The binder covers a patch of ATP synthase subunit delta from Prevotellaceae where an arginine-bearing helix runs beside nonpolar strand residues, edged by loops and a second helical segment. Every structure and binding effect described here is inferred by computation, and none is measured.

Target sequence: MDIGIVASRYAKALFRFSVEKNEEKTVYSEMQRLDRSFRQVAALNVTLQNPLLKNEQKISLLSMACAEEKQEIAESTKRFIRLVVEKKRAEMMHFIATSFVRLYEEEKRIVNAHLTLATPATERVTERLLSLVKARTNREVCLNTNVDPTLQAGFILEYDDYRLDASLRGQLENLRRDLK

Starting design, a 70-residue minibinder: PSAEELDELRVKAEVWIEQAEKVGKTIPLSEDLKKAMEDVKKALSKDYDTLRKAFKNFKKFFGKFLKANQ

Modelled complex:
């Protein structure tokens, strides 16, 4: 059994159903949160594989991982989680979420941009760099930020095949290379 | 240089200036660094070569400041 093929089929089904209900953007946000939850909480995946957990407990955990607070998740997502758990495919839920995110981005032509800064990003910096990427790509942009103090100053911006290293660290590395 | 290259340089300069201003709220900035920052701010609306020179000079002073205050 090929996990990638099965996960892709489930993701396509969720995408089509969510589009029919006009919920695809909300479901995209929920699948992104679910992906982050799996990446940040190693116990989540291990717990979902526990045979002593009942289906309703698995559904509750997955639903909580899709929403930030006590926020209700989309109806498409609720029905989908139940289907996956009842089909005994809960262990595949992370792959399904990742597949859905990729499918949505391809269909909507979203650019994934990564911003690494020497200090925490301000809202102003985030907006300025988002606008730069949007102007260059003429597409919807999803910007992810992190902090790496080893840059010392400046930033690194990456999207598609493009990489802009505007950091002090990068400047020093280039100088060392040119001197050799 | 293209309009895109100029806008990119402006973004670089704006981000670096904001980082230096944030550090300045905690650690007093040297007078040379403050002058270099003002020169960049004035150059943001000017041509590529003017901004590039101002930004290069500012990065030099800010790099020295960061090293001195590690």
């Amino acid at each position: 059994m090929d996990i990638g093929i099965v996960a892709s089929r489930y993701a396509k089904a969720l995408f089509r159903f969510s589009v029919e209900k006009n919920e695809e953007k909300t479901v995209y946000s929920e699948m992104q949160r679910l992906d982050r939850s799996f990446r940040q909480v190693a116990a989540l995946n291990v717990t979902l594989q526990n045979p002593l957990l009942k289906n309703e407990q698995k559904i509750s955990l997955l639903s909580m991982a899709c929403a930030e607070e006590k926020q209700e998740i989309a109806e498409s997502t609720k029905r989908f989680i139940r289907l996956v758990v009842e089909k005994k495919r809960a262990e595949m839920m992370h792959f399904i979420a990742t597949s859905f995110v990729r499918l949505y981005e391809e269909e909507k032509r979203i650019v994934n941009a990564h911003l690494t800064l020497a200090t925490p990003a301000t809202e102003r910096v985030t907006e300025r760099l988002l606008s730069l990427v949007k102007a260059r790509t003429n597409r919807e942009v999803c910007l992810n930020t992190n902090v790496d103090p080893t840059l010392q100053a400046g930033f690194i911006l990456e999207y598609d095949d493009y990489r802009l290293d505007a950091s002090l660290r990068g400047q020093l590395e280039n100088l060392r290379r040119d001197l050799k | 240089p293209s309009a895109e290259e100029l806008d990119e340089l402006r973004v670089k300069a704006e981000v670096w200036i904001e980082q230096a201003e944030k550090v300045g709220k905690t650690i007093p900035l040297s007078e040379d660094l403050k002058k270099a920052m003002e020169d960049v701010k004035k150059a943001l609306s000017k041509d590529y070569d003017t901004l590039r020179k101002a930004f290069k000079n500012f990065k030099k002073f800010f790099g020295k400041f960061l090293k001195a205050n590690q």

The binder lays its first helix along this patch, with its third helix at the edge. Each candidate is made from the baseline, the best design so far, and is compared with it.

We begin with E18→R. Binder E18, on the first helix, rests against target T122, hydrogen-bonds to it, and forms a salt bridge with R124. Set against the baseline, the candidate shows far inferior predicted binding. The binder cannot be placed reliably, probably because an attraction to R124 has become a repulsion.

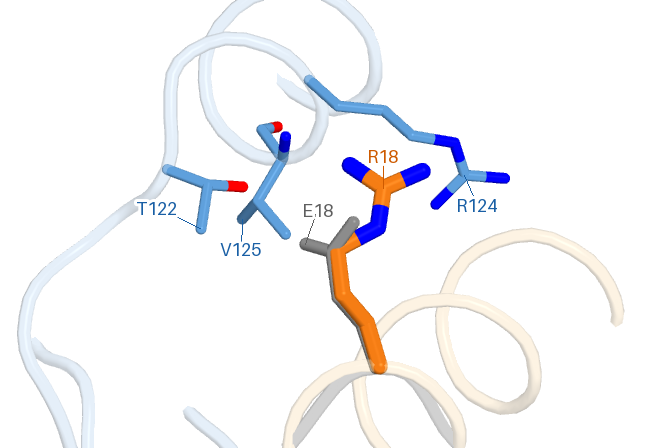
E18→R laid onto the earlier pose, with the old side chain gray, the new one orange, and target T122, R124 and V125 blue. The close-ups each come from a single predicted structure, whose polar contacts are dashed; the discussion ignores those that don't recur across predictions.

L66→W enlarges a third-helix leucine that only grazes target Q152, A153 and L168. Under this substitution, modelled binding is far worse. The tryptophan does settle against Q152 and L168, so the contacts leave the loss unexplained.

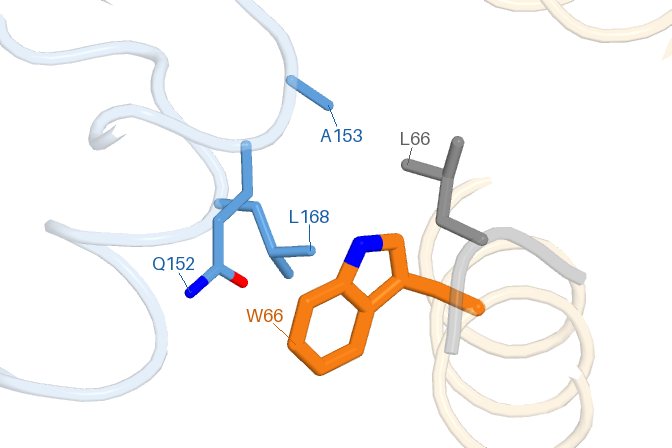
L66→W with target Q152, A153 and L168.

V11→Q replaces a first-helix valine nestled against target R128, L129 and L132. Incorporating it is expected to reduce affinity sharply. The binder adopts a different pose, in which the glutamine has no lasting contact. A polar amide is likely a poor partner for leucines.

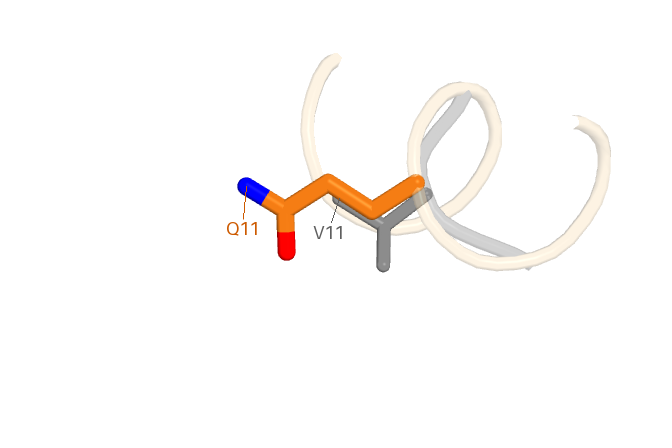
V11→Q, with the old binder laid onto the new pose.

One turn along, V15→A trims a valine that lies against target V125 and F155. Modelling suggests a large loss of affinity. No dependable pose emerges, and alanine is presumably too small to fill this hydrophobic space.

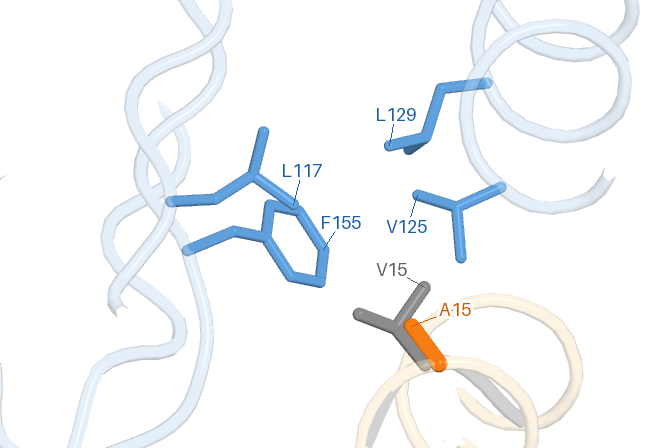
V15→A laid onto the earlier pose, with target L117, V125, L129 and F155.

E18→Q + G63→L neutralizes the partner of target R124 and adds a side chain to a third-helix glycine that brushes target L168. In this model, the pair leaves the binder worse at binding. Q18 keeps the T122 hydrogen bond and meets V125, L63 leans on L168, and binder K22 gains a hydrogen bond to the target's P120 backbone. The missing salt bridge is a plausible cause, although L63 could also contribute.

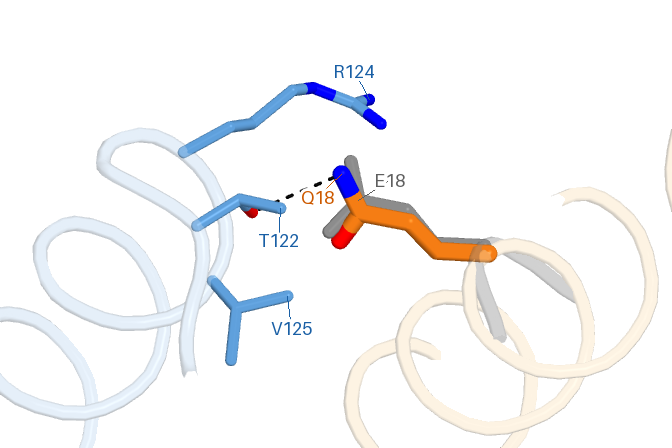
E18→Q with target T122, R124 and V125.

V11→A + E14→I shrinks the valine beside target R128, L129 and L132 and removes a first-helix salt bridge to R128. The prediction is a far poorer binder than the baseline. Its placement is uncertain, and lost hydrophobic contact, lost charge pairing or both could be responsible.

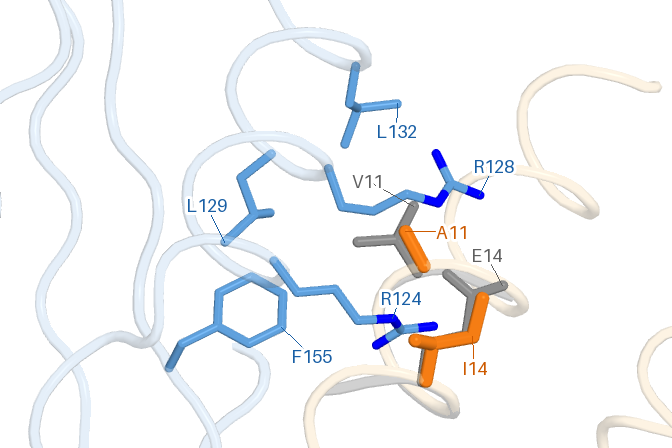
V11→A + E14→I laid onto the earlier pose, near target R128, L129 and L132.

Q19→L changes a first-helix glutamine that touches target G154 and hydrogen-bonds to its backbone. Compared with the baseline, computed binding is greatly inferior, with no trustworthy pose. Leucine's side chain cannot hydrogen-bond, so it may leave this loop backbone without a polar partner.

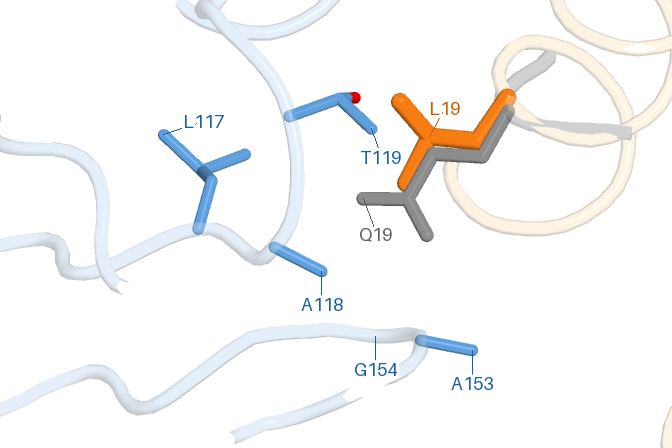
Q19→L laid onto the earlier pose, near target L117, A153 and G154.

E14→M + Q19→E alters both the salt bridge to target R128 and the glutamine bonded to target G154. With these substitutions, predicted binding is much worse. M14 lies along R128, E19 touches A153 and G154 and retains a backbone hydrogen bond, and binder E18, K22 and K59 gain contacts. The cost may come from losing the salt bridge, from pressing a charge against the loop, or from both.

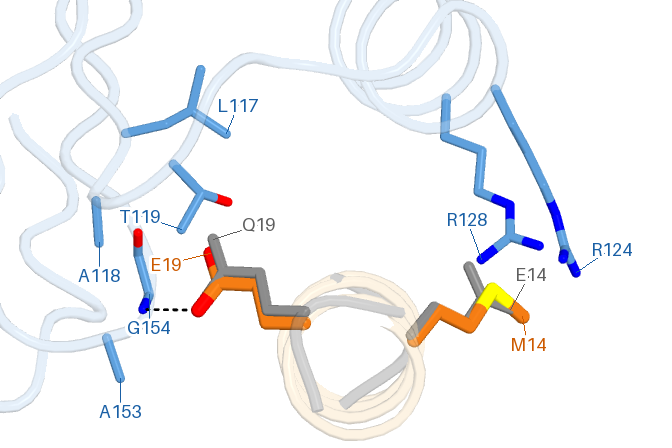
E14→M + Q19→E near target R128, A153 and G154.

W16→L reduces a first-helix tryptophan that spans target A153, G154, S167 and L168 and hydrogen-bonds to the A166 backbone. Introducing it is expected to leave affinity about the same, and the baseline keeps W16. Leucine still reaches G154 and L168, while binder K59 and F62 gain contact with L168, perhaps making up for the missing ring. A residue with extensive contacts can therefore still be replaceable.

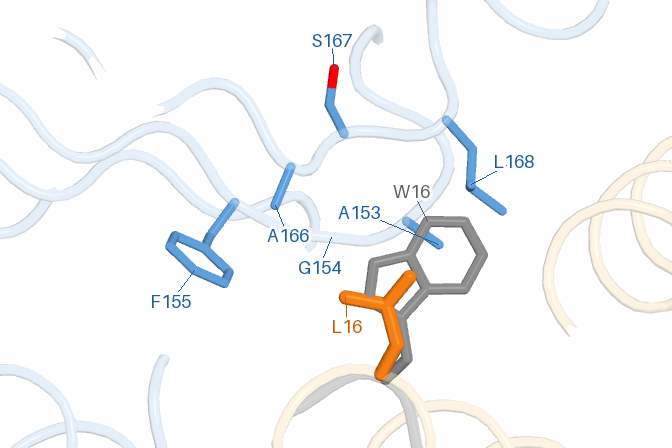
W16→L near target G154, A166 and L168.

E8→Q + V11→T changes two first-helix residues. Binder E8 pairs with target R136, hydrogen-bonds to Y162 and touches L164, while V11 sits against R128, L129 and L132. Modelling suggests the binder loses much of its affinity, and no reliable pose results. Both substitutions roughly preserve shape, which points to the lost charge or the added hydroxyl without distinguishing them.

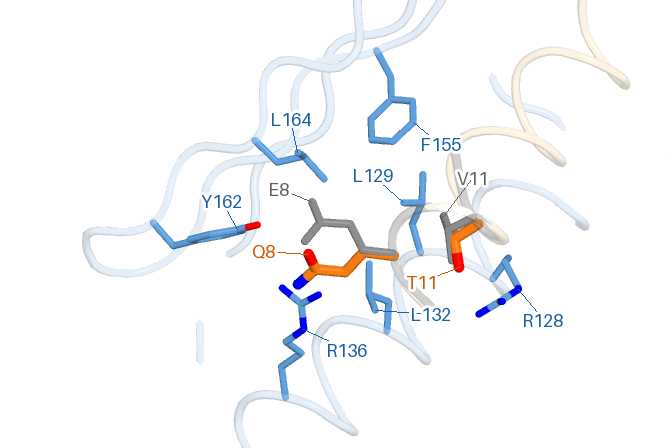
E8→Q + V11→T laid onto the earlier pose, near target L129, L132, R136 and Y162.

K12→I replaces a first-helix lysine lying across target F155, L164 and A166. In this model, the binder appears far better at binding, and I12 joins the baseline. Isoleucine touches the same residues. It probably suits them because it covers their nonpolar surface without the cost of drawing a charged group away from water.

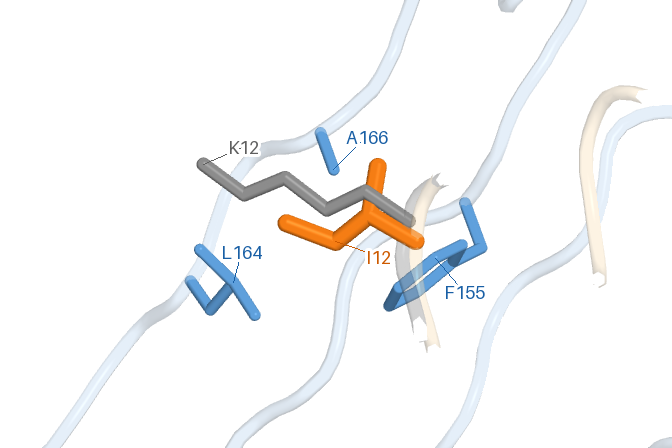
K12→I with target F155, L164 and A166.

On this baseline, Q19→T shortens the side chain bonded to the target's G154 backbone. The candidate is predicted to be a much poorer binder. T19 touches A153 instead, and although binder V15 and K22 gain contacts, E8 loses its bond to target Y162 and I12 leaves target L164. Threonine is polar but apparently too short to stand in for glutamine.

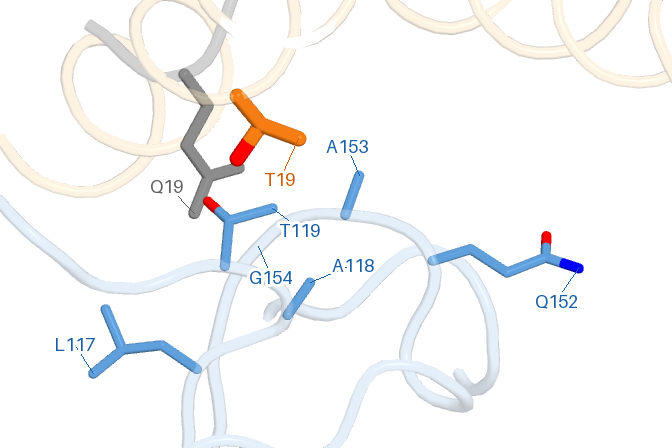
Q19→T near target Q152, A153 and G154.

V11→Y + E18→T enlarges the valine, now against target R128 and L129, and replaces the acid engaging target T122 and R124. Measured only by prediction against the baseline, binding is far inferior. The pose is unresolved. Tyrosine may crowd the valine's site, and threonine cannot form a salt bridge, so either could be at fault.

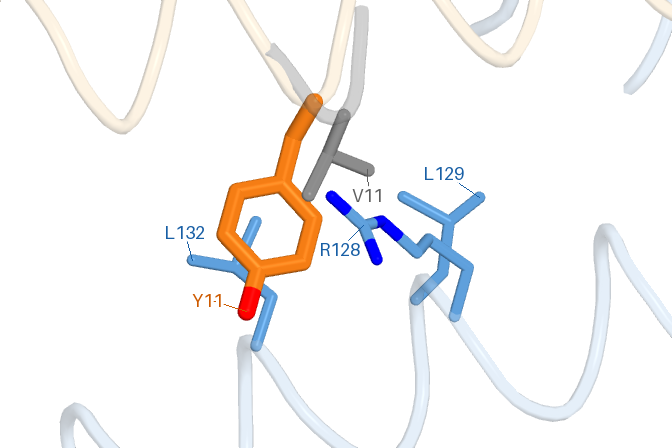
V11→Y with target R128, L129 and L132.

E18→R + F62→Y reverses the charge facing target T122 and R124 and adds a hydroxyl to a third-helix phenylalanine resting on target A153. Under this pair, computed binding is worse. R18 lies against R124 and V125, bringing like charges together, while Y62 scarcely reaches A153. Repulsion fits the earlier result for E18→R alone, though the tyrosine's share is unknown.

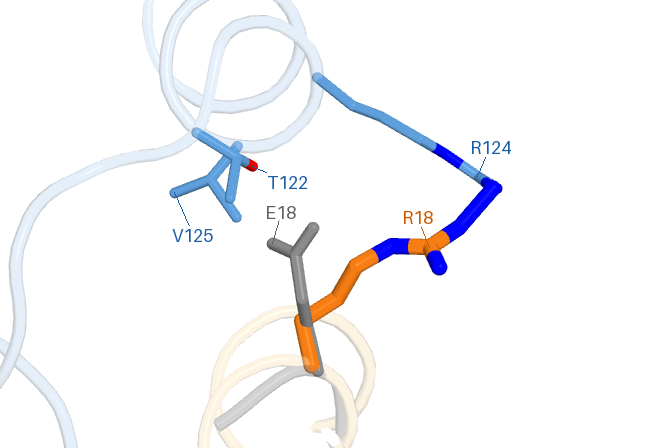
E18→R with target T122, R124 and V125.

G63→D puts an acid where the binder's glycine skims target L168. Incorporating it is expected to reduce affinity. D63 presses on L168, and binder W16 gains contact with target A166. A charge beside leucine may be unfavorable, and since the candidate with L63 also lost ground, space here may be limited.

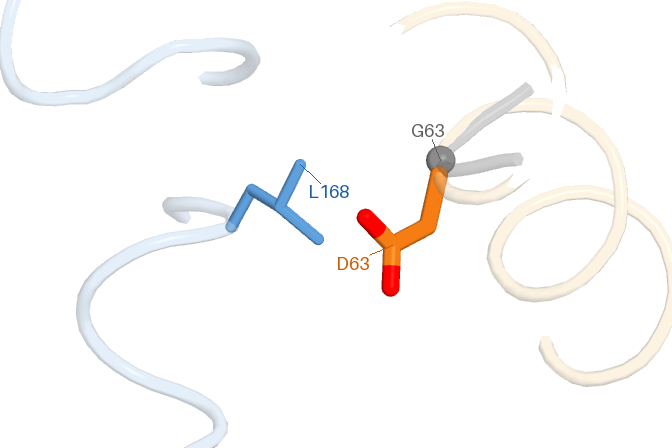
G63→D with target L168.

E8→Y + E18→A replaces the acids paired with target R136 and R124, which also hydrogen-bond to Y162 and T122, respectively. Modelling indicates a steep loss of affinity. Y8 lies against L132, R136 and Y162 and hydrogen-bonds to the latter two, while A18 hardly reaches R124 and V125. Binder E4 picks up a salt bridge to R136, and E14 and V15 add contacts, but these gains seemingly cannot offset the removal of one or both acids.

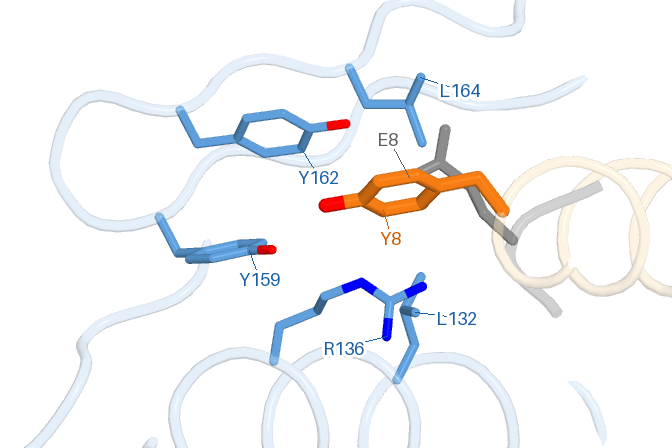
E8→Y near target L132, R136 and Y162.

E18→D + K22→Q shortens the acid at target T122 and R124 and neutralizes a first-helix lysine in faint contact with target P120. In this model, the binder appears better at binding, and both substitutions enter the baseline. D18 keeps the hydrogen bond and salt bridge and adds V125, while Q22 rests on T122. Elsewhere, binder E21 pairs with target R124, V15 reaches target L129, and E4 gains a backbone hydrogen bond to target R136. A snugger fit or less positive charge near R124 could explain the gain, but neither substitution is tested alone.

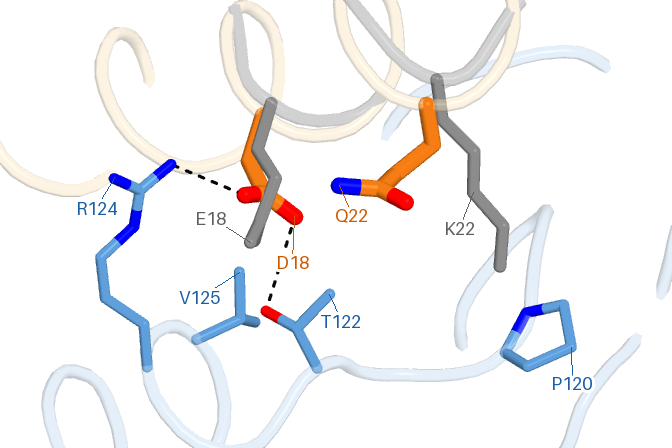
E18→D + K22→Q with target P120, T122, R124 and V125.

K53→R exchanges a third-helix lysine that has no persistent contact with the target. Predicted binding is on par with the baseline, which keeps K53. Arginine finds no lasting partner either, as one might expect of a conservative change outside the interface.

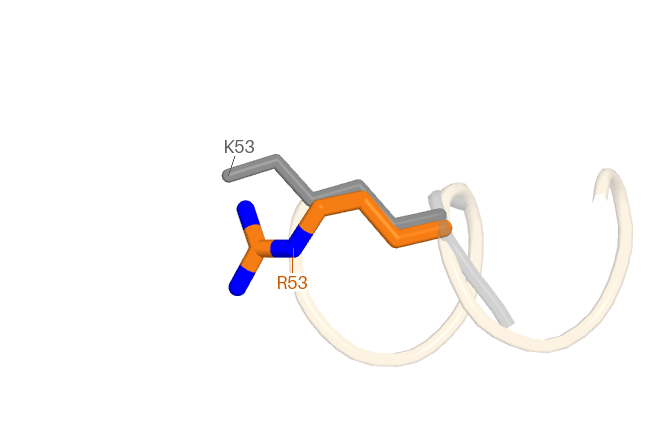
K53→R in the binder.

The best design overall carries K12→I + E18→D + K22→Q. It is predicted to bind far better than the starting design, with a confidently modelled interface.

Final sequence: PSAEELDELRVIAEVWIDQAEQVGKTIPLSEDLKKAMEDVKKALSKDYDTLRKAFKNFKKFFGKFLKANQ

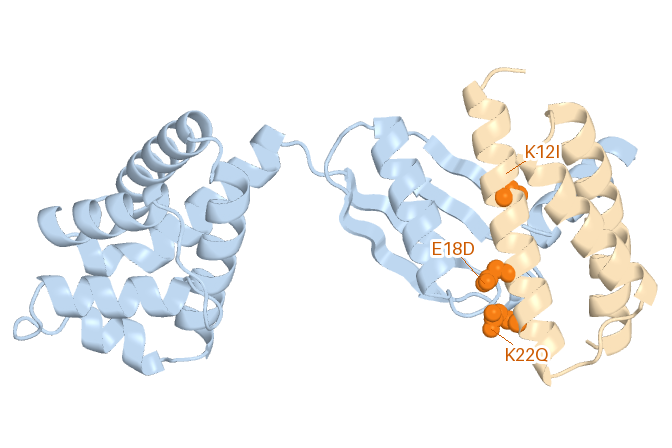
The final complex, with the target pale blue, the binder pale orange, and side chains that differ from the start as orange spheres.

For this target, the predictions favor a first helix with a hydrophobic center: valine at binder positions 11 and 15, against target V125, L129, L132 and F155, and isoleucine rather than lysine at 12, over F155, L164 and A166. Position 16 accepts tryptophan or leucine. Position 19 does best with glutamine, which is neutral, polar and long enough to reach the target's G154 backbone.

Around that center, the predictions favor acids facing the target's arginines. The clearest case is binder position 18 opposite R124, best as aspartate accompanied by Q22. Keeping E8 for R136 and E14 for R128 also looks favorable, though that evidence comes only from combined substitutions. The changes to avoid are a positive or neutral residue at 18, a polar or differently sized one at 11, a smaller one at 15, and added bulk or charge at 63 and 66, where extra contact with the target comes with weaker predicted binding.